Side-chain swaps in a nanobody against a DUF4258 domain protein

The site on this DUF4258 domain-containing protein from Sulfolobaceae poses a mixed chemical problem. Its strands, helices and loops present aromatic and aliphatic side chains among charges of both signs, so a binder has to cover nonpolar surface without leaving charged groups buried and unpaired. The binder here is a 112-residue nanobody. All structures are computed, and every effect on binding is a prediction drawn from them.

Target sequence: MEVIDVIMNVIVYGSSYLVDRLGFKIRAENADDPLTINFFEKTKADILTEGVSMGRTSHYLKENENAYWIYTVRDNKEELYYINFKAKTAILYILE

Starting nanobody: EVQLVESGGGLVQAGGSLRLSCVASGIDVDDYSLAWYRQPPGNERDWVATIVGSRTEYADSVKGRFTVSRDNAKNTLYLQMNSLEPEDTATYYCWDRINNIWGQGTLVTVSS

Predicted complex (target, then binder):
């Protein structure tokens, strides 16, 4: 399966695609403290500036050969994914 | 299973430097989100630094003085601590966010 196809499915279906279809181990966190919000916003800015647009509300950025960032908006919440395809792990940050 | 072992702590004078190591097994340090926390005597654990991919963040109190890095060949996460202050005295822990695994800690004492 191509990485771009996985990224599209995460944008469309959310984190359940990674867990239920691909068997990823995921940690989801709310970005509700000042430090995590600052990390979220700085990372988002890089993705929007350097990344590839996937439509009106979504961008991805290749981190390295094994890992990608995805920024998207779902159900009026901002979501930031860090996905490692080698380790089959992901971190999801949610900013409301 | 996943294990994290910190080392490199000790007694150092204010203004000095130390490098802490966190040797990992069961995961690759390059592929995981790891963090450094510290627990000052009689206090709660405080966040120090996080690395996710190539991105690092630092607590304001250590920014500019502490640096996180990896050595993939040794599967080790480092915390380089410069310009140490007595307020940096704490037990330092390495944390695997995904598996929620902590190391045993390494004590740093900074004398005035």
């Amino acid at each position: 399966m191509e990485v771009i196809d996985v990224i599209m499915n995460v944008i469309v279906y959310g984190s359940s695609y990674l867990v239920d279809r691909l068997g990823f181990k995921i940690r989801a966190e709310n970005a509700d403290d000042p430090l995590t919000i600052n990390f979220f916003e700085k990372t988002k800015a890089d993705i929007l500036t350097e990344g590839v647009s996937m439509g009106r509300t979504s961008h991805y950025l290749k981190e390295n050969e094994n890992a990608y960032w995805i920024y998207t908006v779902r159900d009026n919440k901002e979501e930031l994914y860090y996905i490692n395809f080698k380790a089959k792990t992901a971190i999801l940050y949610i900013l409301e | 299973e996943v294990q994290l072992v910190e080392s490199g702590g000790g007694l150092v004078q204010a203004g000095g430097s130390l490098r802490l190591s966190c040797v990992a097994s069961g995961i690759d340090v390059d592929d995981y989100s790891l963090a450094w926390y510290r627990q000052p005597p009689g206090n709660e654990r405080d966040w120090v630094a996080t690395i996710v991919g190539s991105r690092t963040e630092y607590a304001d109190s250590v920014k500019g003085r502490f640096t996180v890095s990896r050595d993939n060949a040794k599967n080790t996460l480092y915390l380089q601590m410069n310009s140490l202050e007595p307020e940096d005295t704490a037990t330092y822990y390495c944390w695997d966010r995904i598996n929620n695994i902590w190391g045993q800690g390494t004590l740093v004492t900074v004398s005035s």

Numbering is sequential along each chain and follows no antibody scheme. Swaps always refer to the nanobody, and each variant is built on the best design so far and compared with it.

The first variant combines D31M in CDR1 with S54R in CDR2, and it scores below the starting design. In that design, Asp31 hydrogen-bonds to target Asn84 and forms a salt bridge with Lys86, while Ser54 hydrogen-bonds to target Glu63. The variant cannot be placed reliably on the target. Methionine cannot replace the salt bridge, a plausible cost, though the arginine may also contribute.

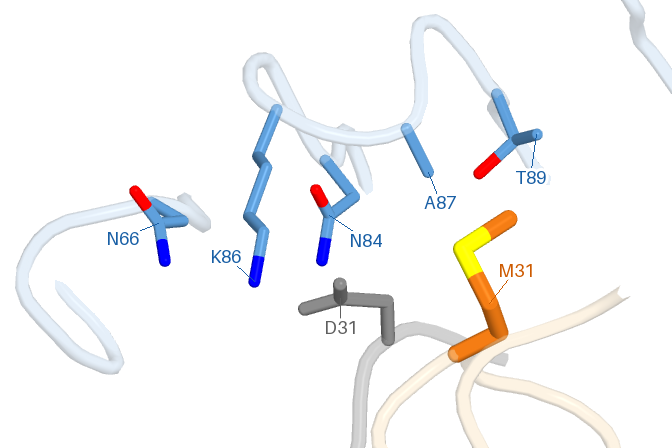
D31M, overlaid on the earlier design's pose near target Asn84 and Lys86, with the old side chain gray, the new one orange and target residues blue. In every panel, a dashed line is a polar contact in that particular model; some don't hold up in repeat predictions, and the text doesn't count them.

Swapping I98L and N99D in CDR3 also gives an expected weaker binder. Nanobody Ile98 rests against target Lys25, Thr89 and Ile91, and Asn99 hydrogen-bonds to Lys25. No dependable pose emerges. Since aspartate should suit a neighboring lysine, the altered branching of leucine is the likelier problem.

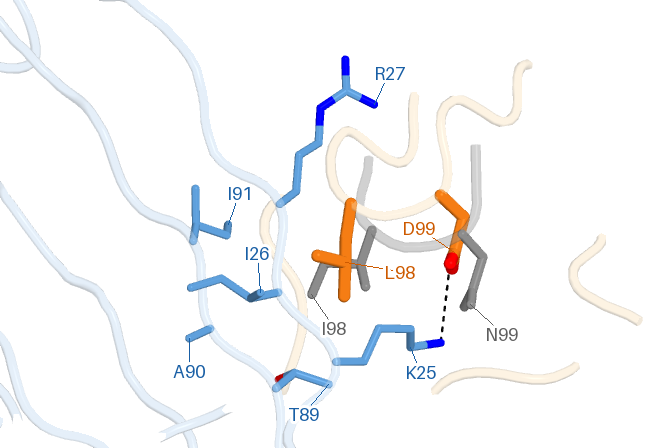
I98L and N99D beside target Lys25, Thr89 and Ile91.

With R55K in CDR2 and W95E in CDR3, the nanobody scores far above the starting design, and both swaps are carried forward. Lys55 keeps the arginine's salt bridge to target Asp46 and its contact with Phe39, Thr43 and Trp69. Trp95 only grazed target Arg27, whereas Glu95 forms a salt bridge with it. That charge may offset nanobody Arg97, which now lies close to Arg27, and the slimmer lysine may fit better, but the effects are not separated. Ser54 retains only its backbone hydrogen bond to target Glu63.

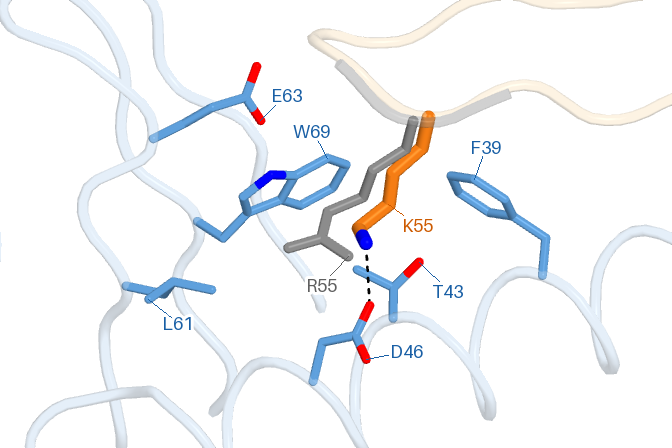
R55K among target Phe39, Thr43, Asp46 and Trp69.

The pairing of S54F with I98N scores far below the new best design and leaves the binding geometry uncertain. Phenylalanine brings a bulky ring to the position facing target Glu63, and asparagine puts a polar amide where isoleucine covered target Thr89 and Ile91. Either mismatch could be responsible.

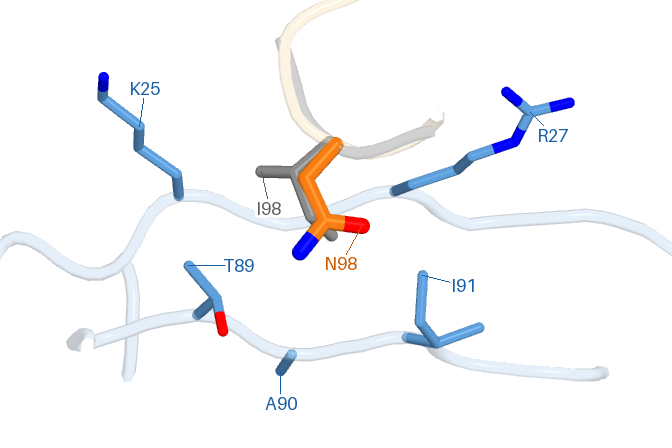
I98N, overlaid on the earlier design's pose, with target Lys25, Thr89 and Ile91.

G53R in CDR2 together with R97L in CDR3 is expected to be a much weaker binder, again without a trustworthy pose. Leucine cannot reproduce the salt bridge from Arg97 to target Glu29 or its hydrogen bond to Tyr93. Gly53 sits just within reach of target Glu63 and Tyr82, where an arginine may have too little room.

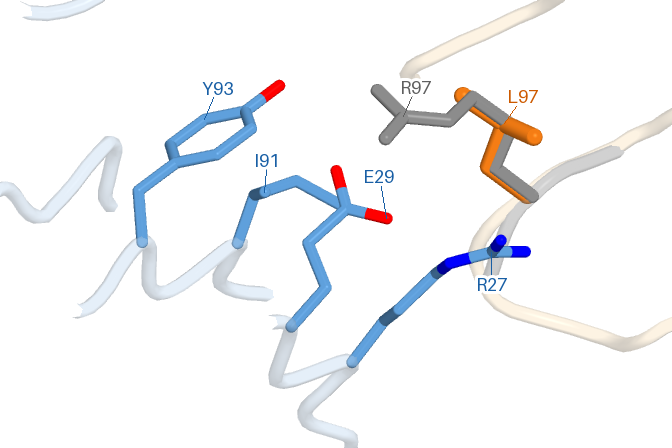
R97L, overlaid on the earlier design's pose, with target Arg27, Glu29 and Tyr93.

A variant carrying S33D in CDR1 and V52G in CDR2 scores far lower, and its placement is unresolved. In the best design so far, Ser33 lies against target Ile91 and Val52 against the rings of Phe39, Trp69 and Tyr82. The swaps put a charge beside a nonpolar residue and strip the side chain from an aromatic patch, both plausible penalties.

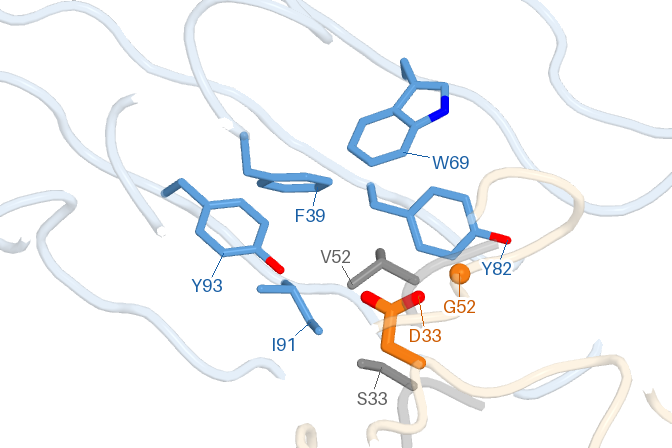
V52G and S33D with target Phe39, Trp69, Tyr82 and Ile91.

R97W with N99D scores about level with the best design so far and is not kept. Trp97 preserves the backbone hydrogen bond to target Arg27 and spreads over Arg27, Glu29 and Ile91. The salt bridge to Glu29 and the hydrogen bond to Tyr93 disappear, but so does the like-charge approach to Arg27. Asp99 gains a salt bridge to target Lys25. Gains and losses may cancel, and Arg97 is evidently replaceable in this combination.

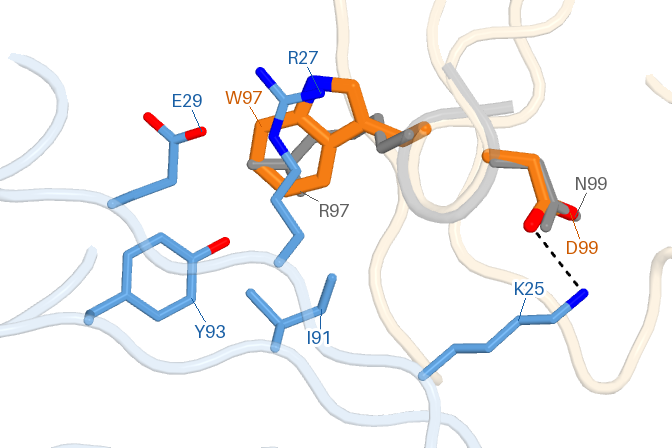
R97W and N99D with target Lys25, Arg27, Glu29 and Ile91.

Introducing S33T and K55T yields an expected much weaker binder, for which no convincing complex is found. Threonine at 55 is short and neutral, so it can neither form the lysine's salt bridge to target Asp46 nor readily span Phe39, Thr43 and Trp69. Threonine at 33 also adds a methyl group beside target Ile91.

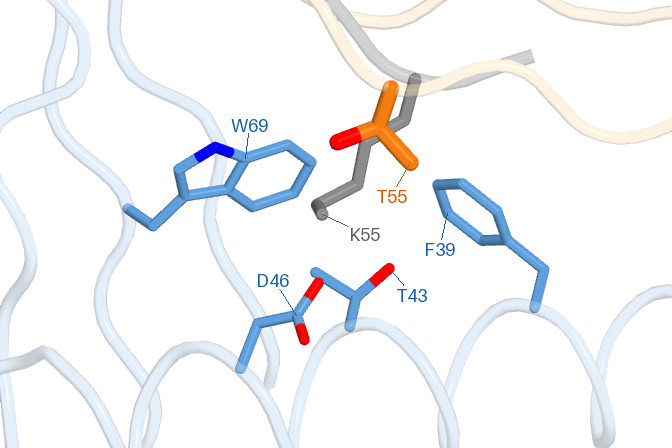
K55T with target Phe39, Thr43, Asp46 and Trp69.

V52T combined with I98L scores far below the best design so far, although each swap preserves size. Thr52 still meets target Trp69 and Tyr82 but loses Phe39. Leu98 keeps target Thr89 and shifts to Arg27, giving up Lys25 and Ile91. Both positions thus lose a nonpolar partner, suggesting that polarity and branching matter as well as volume.

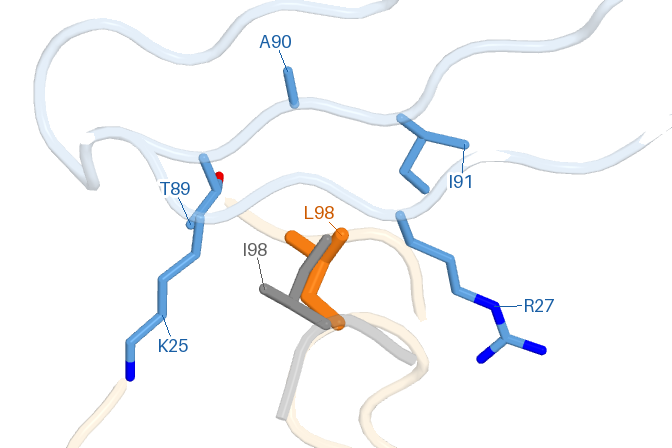
I98L with target Lys25, Arg27, Thr89 and Ile91.

The CDR2 swaps S54K and E57Q produce an expected stronger binder, which becomes the best design so far. Lys54 retains the backbone hydrogen bond to target Glu63 and lays its side chain against that residue, without a salt bridge. Gln57 stays against target Phe39 and adds a hydrogen bond to the backbone of Leu35. Removing a charge beside the aromatic ring may help, as may the added contact with Glu63.

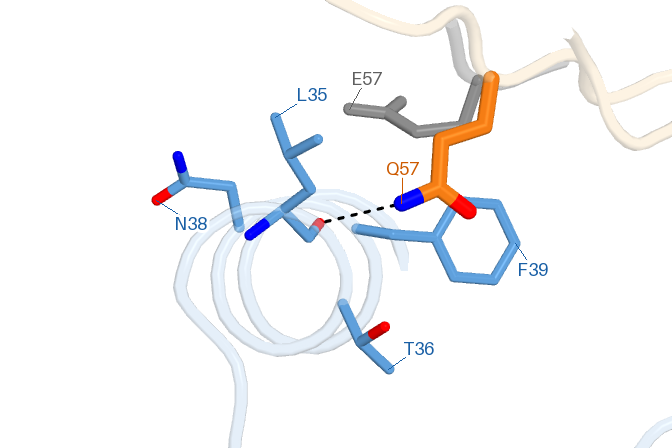
E57Q with target Leu35 and Phe39.

In CDR1, D28W and S33P together score far lower. Asp28 formed a salt bridge with target Lys86, whereas Trp28 finds no lasting partner. Pro33 still touches target Ile91, but the loop's contacts rearrange: nanobody Asp30 engages target Asn84 and Lys86, while Asp31 loses its side-chain hold on Asn84 and approaches the like-charged Glu63. This reshuffling probably contributes to the decline.

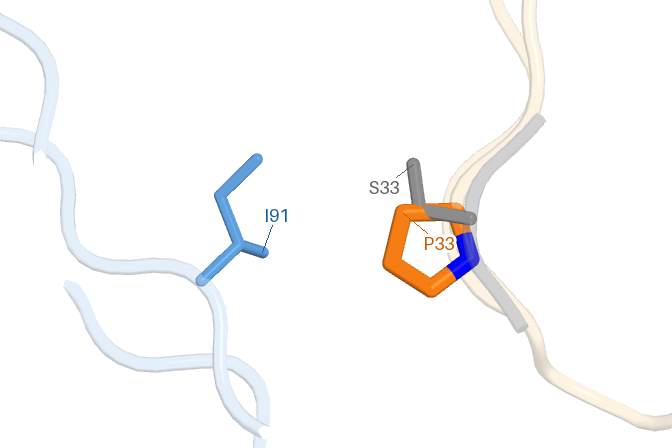
S33P beside target Ile91.

S33I with K54H is likewise expected to be a much weaker binder. Locally both swaps add contacts, with Ile33 reaching target Tyr82 as well as Ile91 and His54 making another hydrogen bond to target Glu63. Elsewhere, nanobody Glu95 loses its salt bridge to Arg27, Ile98 leaves Ile91 and Asp31 sits less closely against Lys86. Extra bulk at 33 may be displacing neighboring contacts.

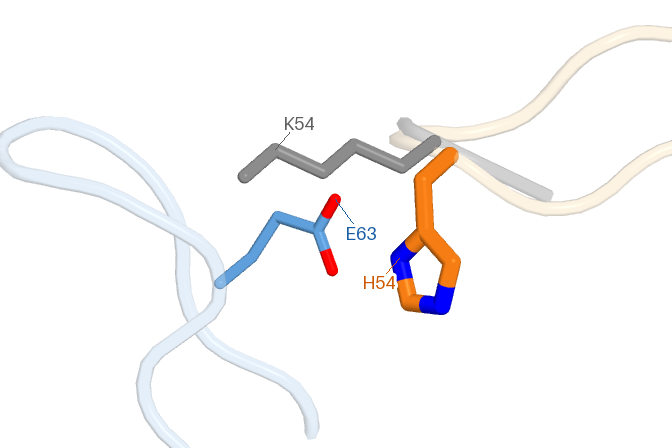
K54H beside target Glu63.

The variant with S33F and K55R scores far below the best design so far. Phe33 covers target Tyr82, Thr89, Ala90 and Ile91, and the restored Arg55 forms salt bridges to both Asp46 and Glu63 of the target. Yet Ile98 again leaves Ile91, and Asp31 again loosens against Lys86. The repeated pattern suggests crowding at 33, though the return to arginine may share the cost.

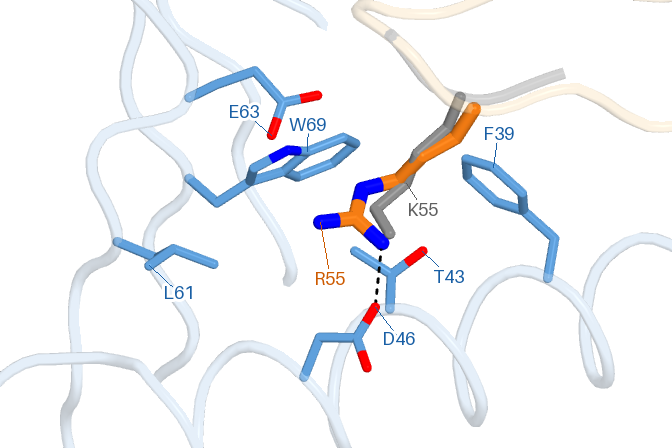
K55R with target Phe39, Asp46, Glu63 and Trp69.

Q57I and A59T in CDR2 score above the best design so far, and both are retained. Ile57 gives up the hydrogen bond to the backbone of target Leu35 but stays against Phe39. Thr59 brushes Leu35, where alanine had no consistent contact. A nonpolar side chain plausibly suits this helical surface, although the contacts alone do not clearly explain the gain.

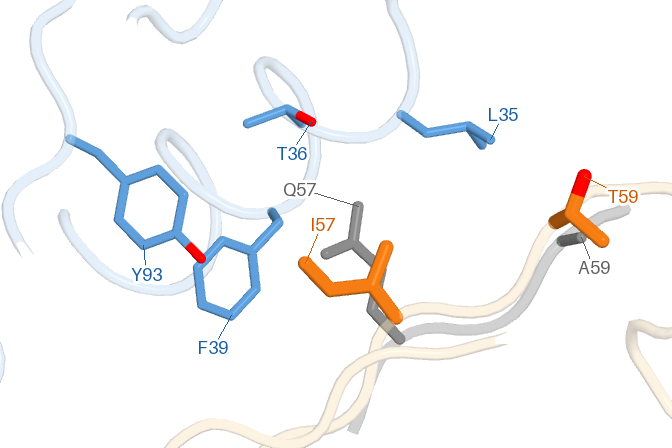
Q57I and A59T with target Leu35 and Phe39.

V52R paired with N99G is expected to be a far weaker binder, and its position on the target is undetermined. Arginine brings a long, charged chain to the place where valine fits among target Phe39, Trp69 and Tyr82. Glycine at 99 also removes the side chain that hydrogen-bonds to target Lys25.

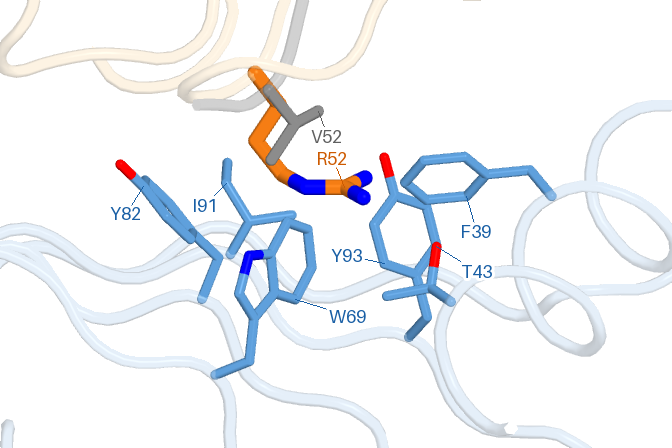
V52R, overlaid on the earlier design's pose, with target Phe39, Trp69 and Tyr82.

With G53S and N99L, the design scores far lower. Ser53 hydrogen-bonds to target Glu63 and presses against Trp69 and Tyr82, while nanobody Lys54 exchanges its backbone hydrogen bond to Glu63 for a salt bridge. Leu99 touches target Lys25 but cannot hydrogen-bond to it, and Asp31 loses its salt bridge to Lys86. Even a small side chain at 53 may shift the fit, although the leucine could matter too.

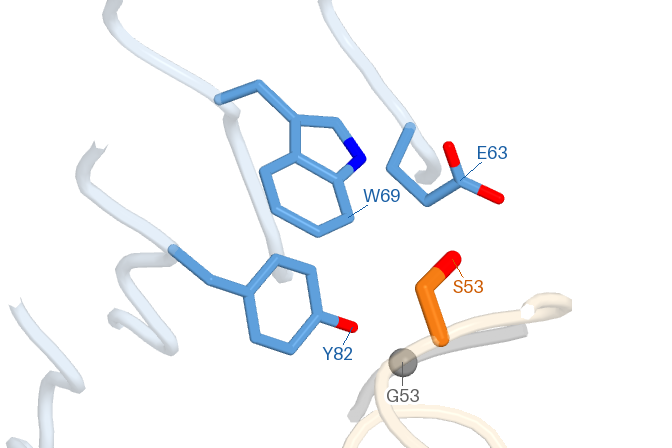
G53S with target Glu63, Trp69 and Tyr82.

Y58M in CDR2 and E95Y in CDR3 leave the score essentially unchanged and are not adopted. Position 58 only skims target Leu35 with either residue. Tyr95 forfeits the salt bridge to target Arg27, while nanobody Ile57 gains contact with Leu35. The bridge therefore appears dispensable here, which cautions against crediting it alone for the earlier gain with R55K and W95E.

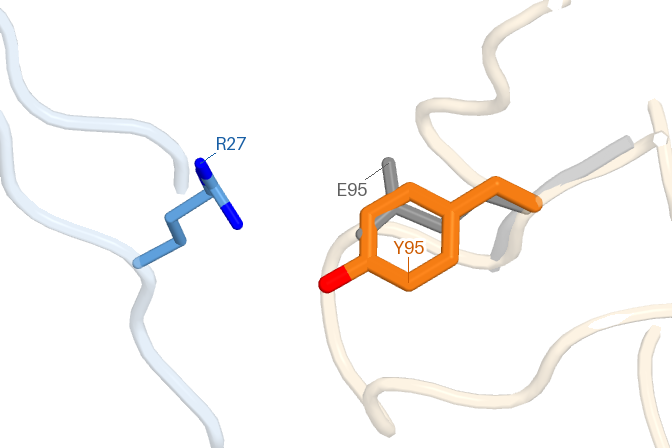
E95Y beside target Arg27.

The CDR2 pair V52T and K54R scores far below the best design so far. Arg54 keeps the lysine's contacts with target Glu63 and adds a salt bridge, while Thr52 once more loses target Phe39. That recurring loss points to the hydroxyl as a poor substitute for valine's methyl group, though arginine at 54 has also appeared only in lower-scoring variants.

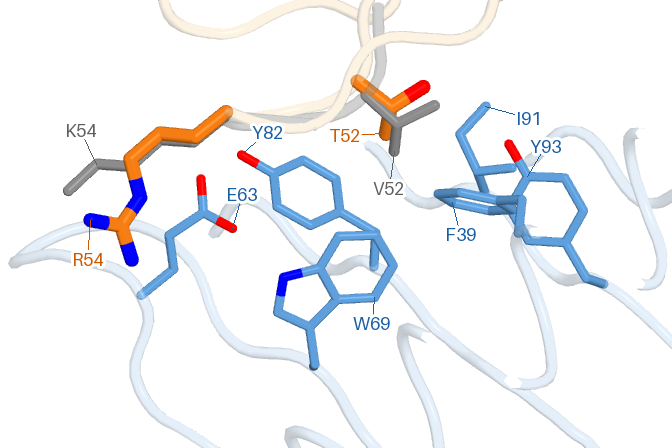
V52T and K54R with target Phe39, Glu63, Trp69 and Tyr82.

Y58V in CDR2 with N100W in CDR3 scores on a par with the best design so far and is not kept. Val58, like tyrosine, makes only glancing contact with target Leu35. Trp100 lies against target Arg27, which asparagine scarcely reached, without an evident benefit. Both positions appear peripheral.

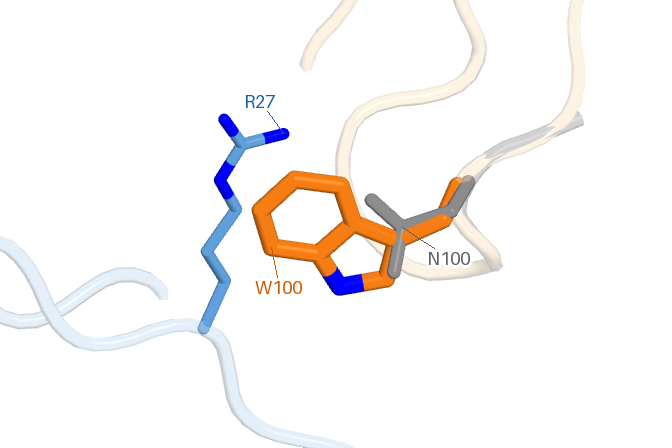
N100W beside target Arg27.

The best design overall is the variant that introduced Q57I and A59T. It differs from the start by S54K, R55K, E57I, A59T and W95E, has a confidently modeled interface, and is expected to be a much stronger binder.

Final nanobody: EVQLVESGGGLVQAGGSLRLSCVASGIDVDDYSLAWYRQPPGNERDWVATIVGKKTIYTDSVKGRFTVSRDNAKNTLYLQMNSLEPEDTATYYCEDRINNIWGQGTLVTVSS

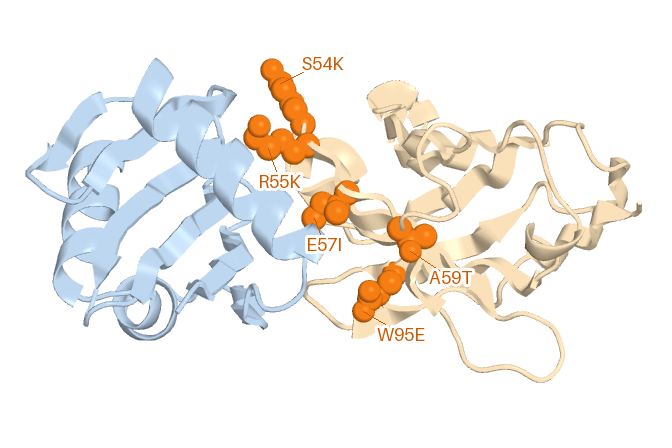
The final complex, with the target pale blue, the nanobody pale orange and side chains that differ from the start as orange spheres.

Because the swaps come in pairs, preferences at single positions remain inferences. The predictions favor closely fitted nonpolar contacts: nanobody Val52 against target Phe39, Trp69 and Tyr82, Ile98 against Lys25, Thr89 and Ile91, and Ile57 against Phe39. Nanobody Trp47 and Tyr32 extend the coverage to target Leu35 and to Ala87 and Thr89, respectively. Positions 33 and 53 appear to need their small serine and glycine.

Around these contacts, the predictions favor complementary polar groups. Nanobody Asp28 and Asp31 pair with target Lys86, Lys55 reaches Asp46, Lys54 lies along Glu63, and asparagine or aspartate at 99 meets Lys25. Arg97 pairs with target Glu29 and Glu95 with Arg27, although aromatic replacements are tolerated in the combinations tried, and positions 58 and 100 also accept change. The swaps to avoid are those that add bulk at 33 or 53, alter the shape or polarity of 52 or 98, or remove the charges facing target Lys86 and Asp46. An added salt bridge or broader contact is no assurance of predicted gain, particularly when established contacts are lost along with it.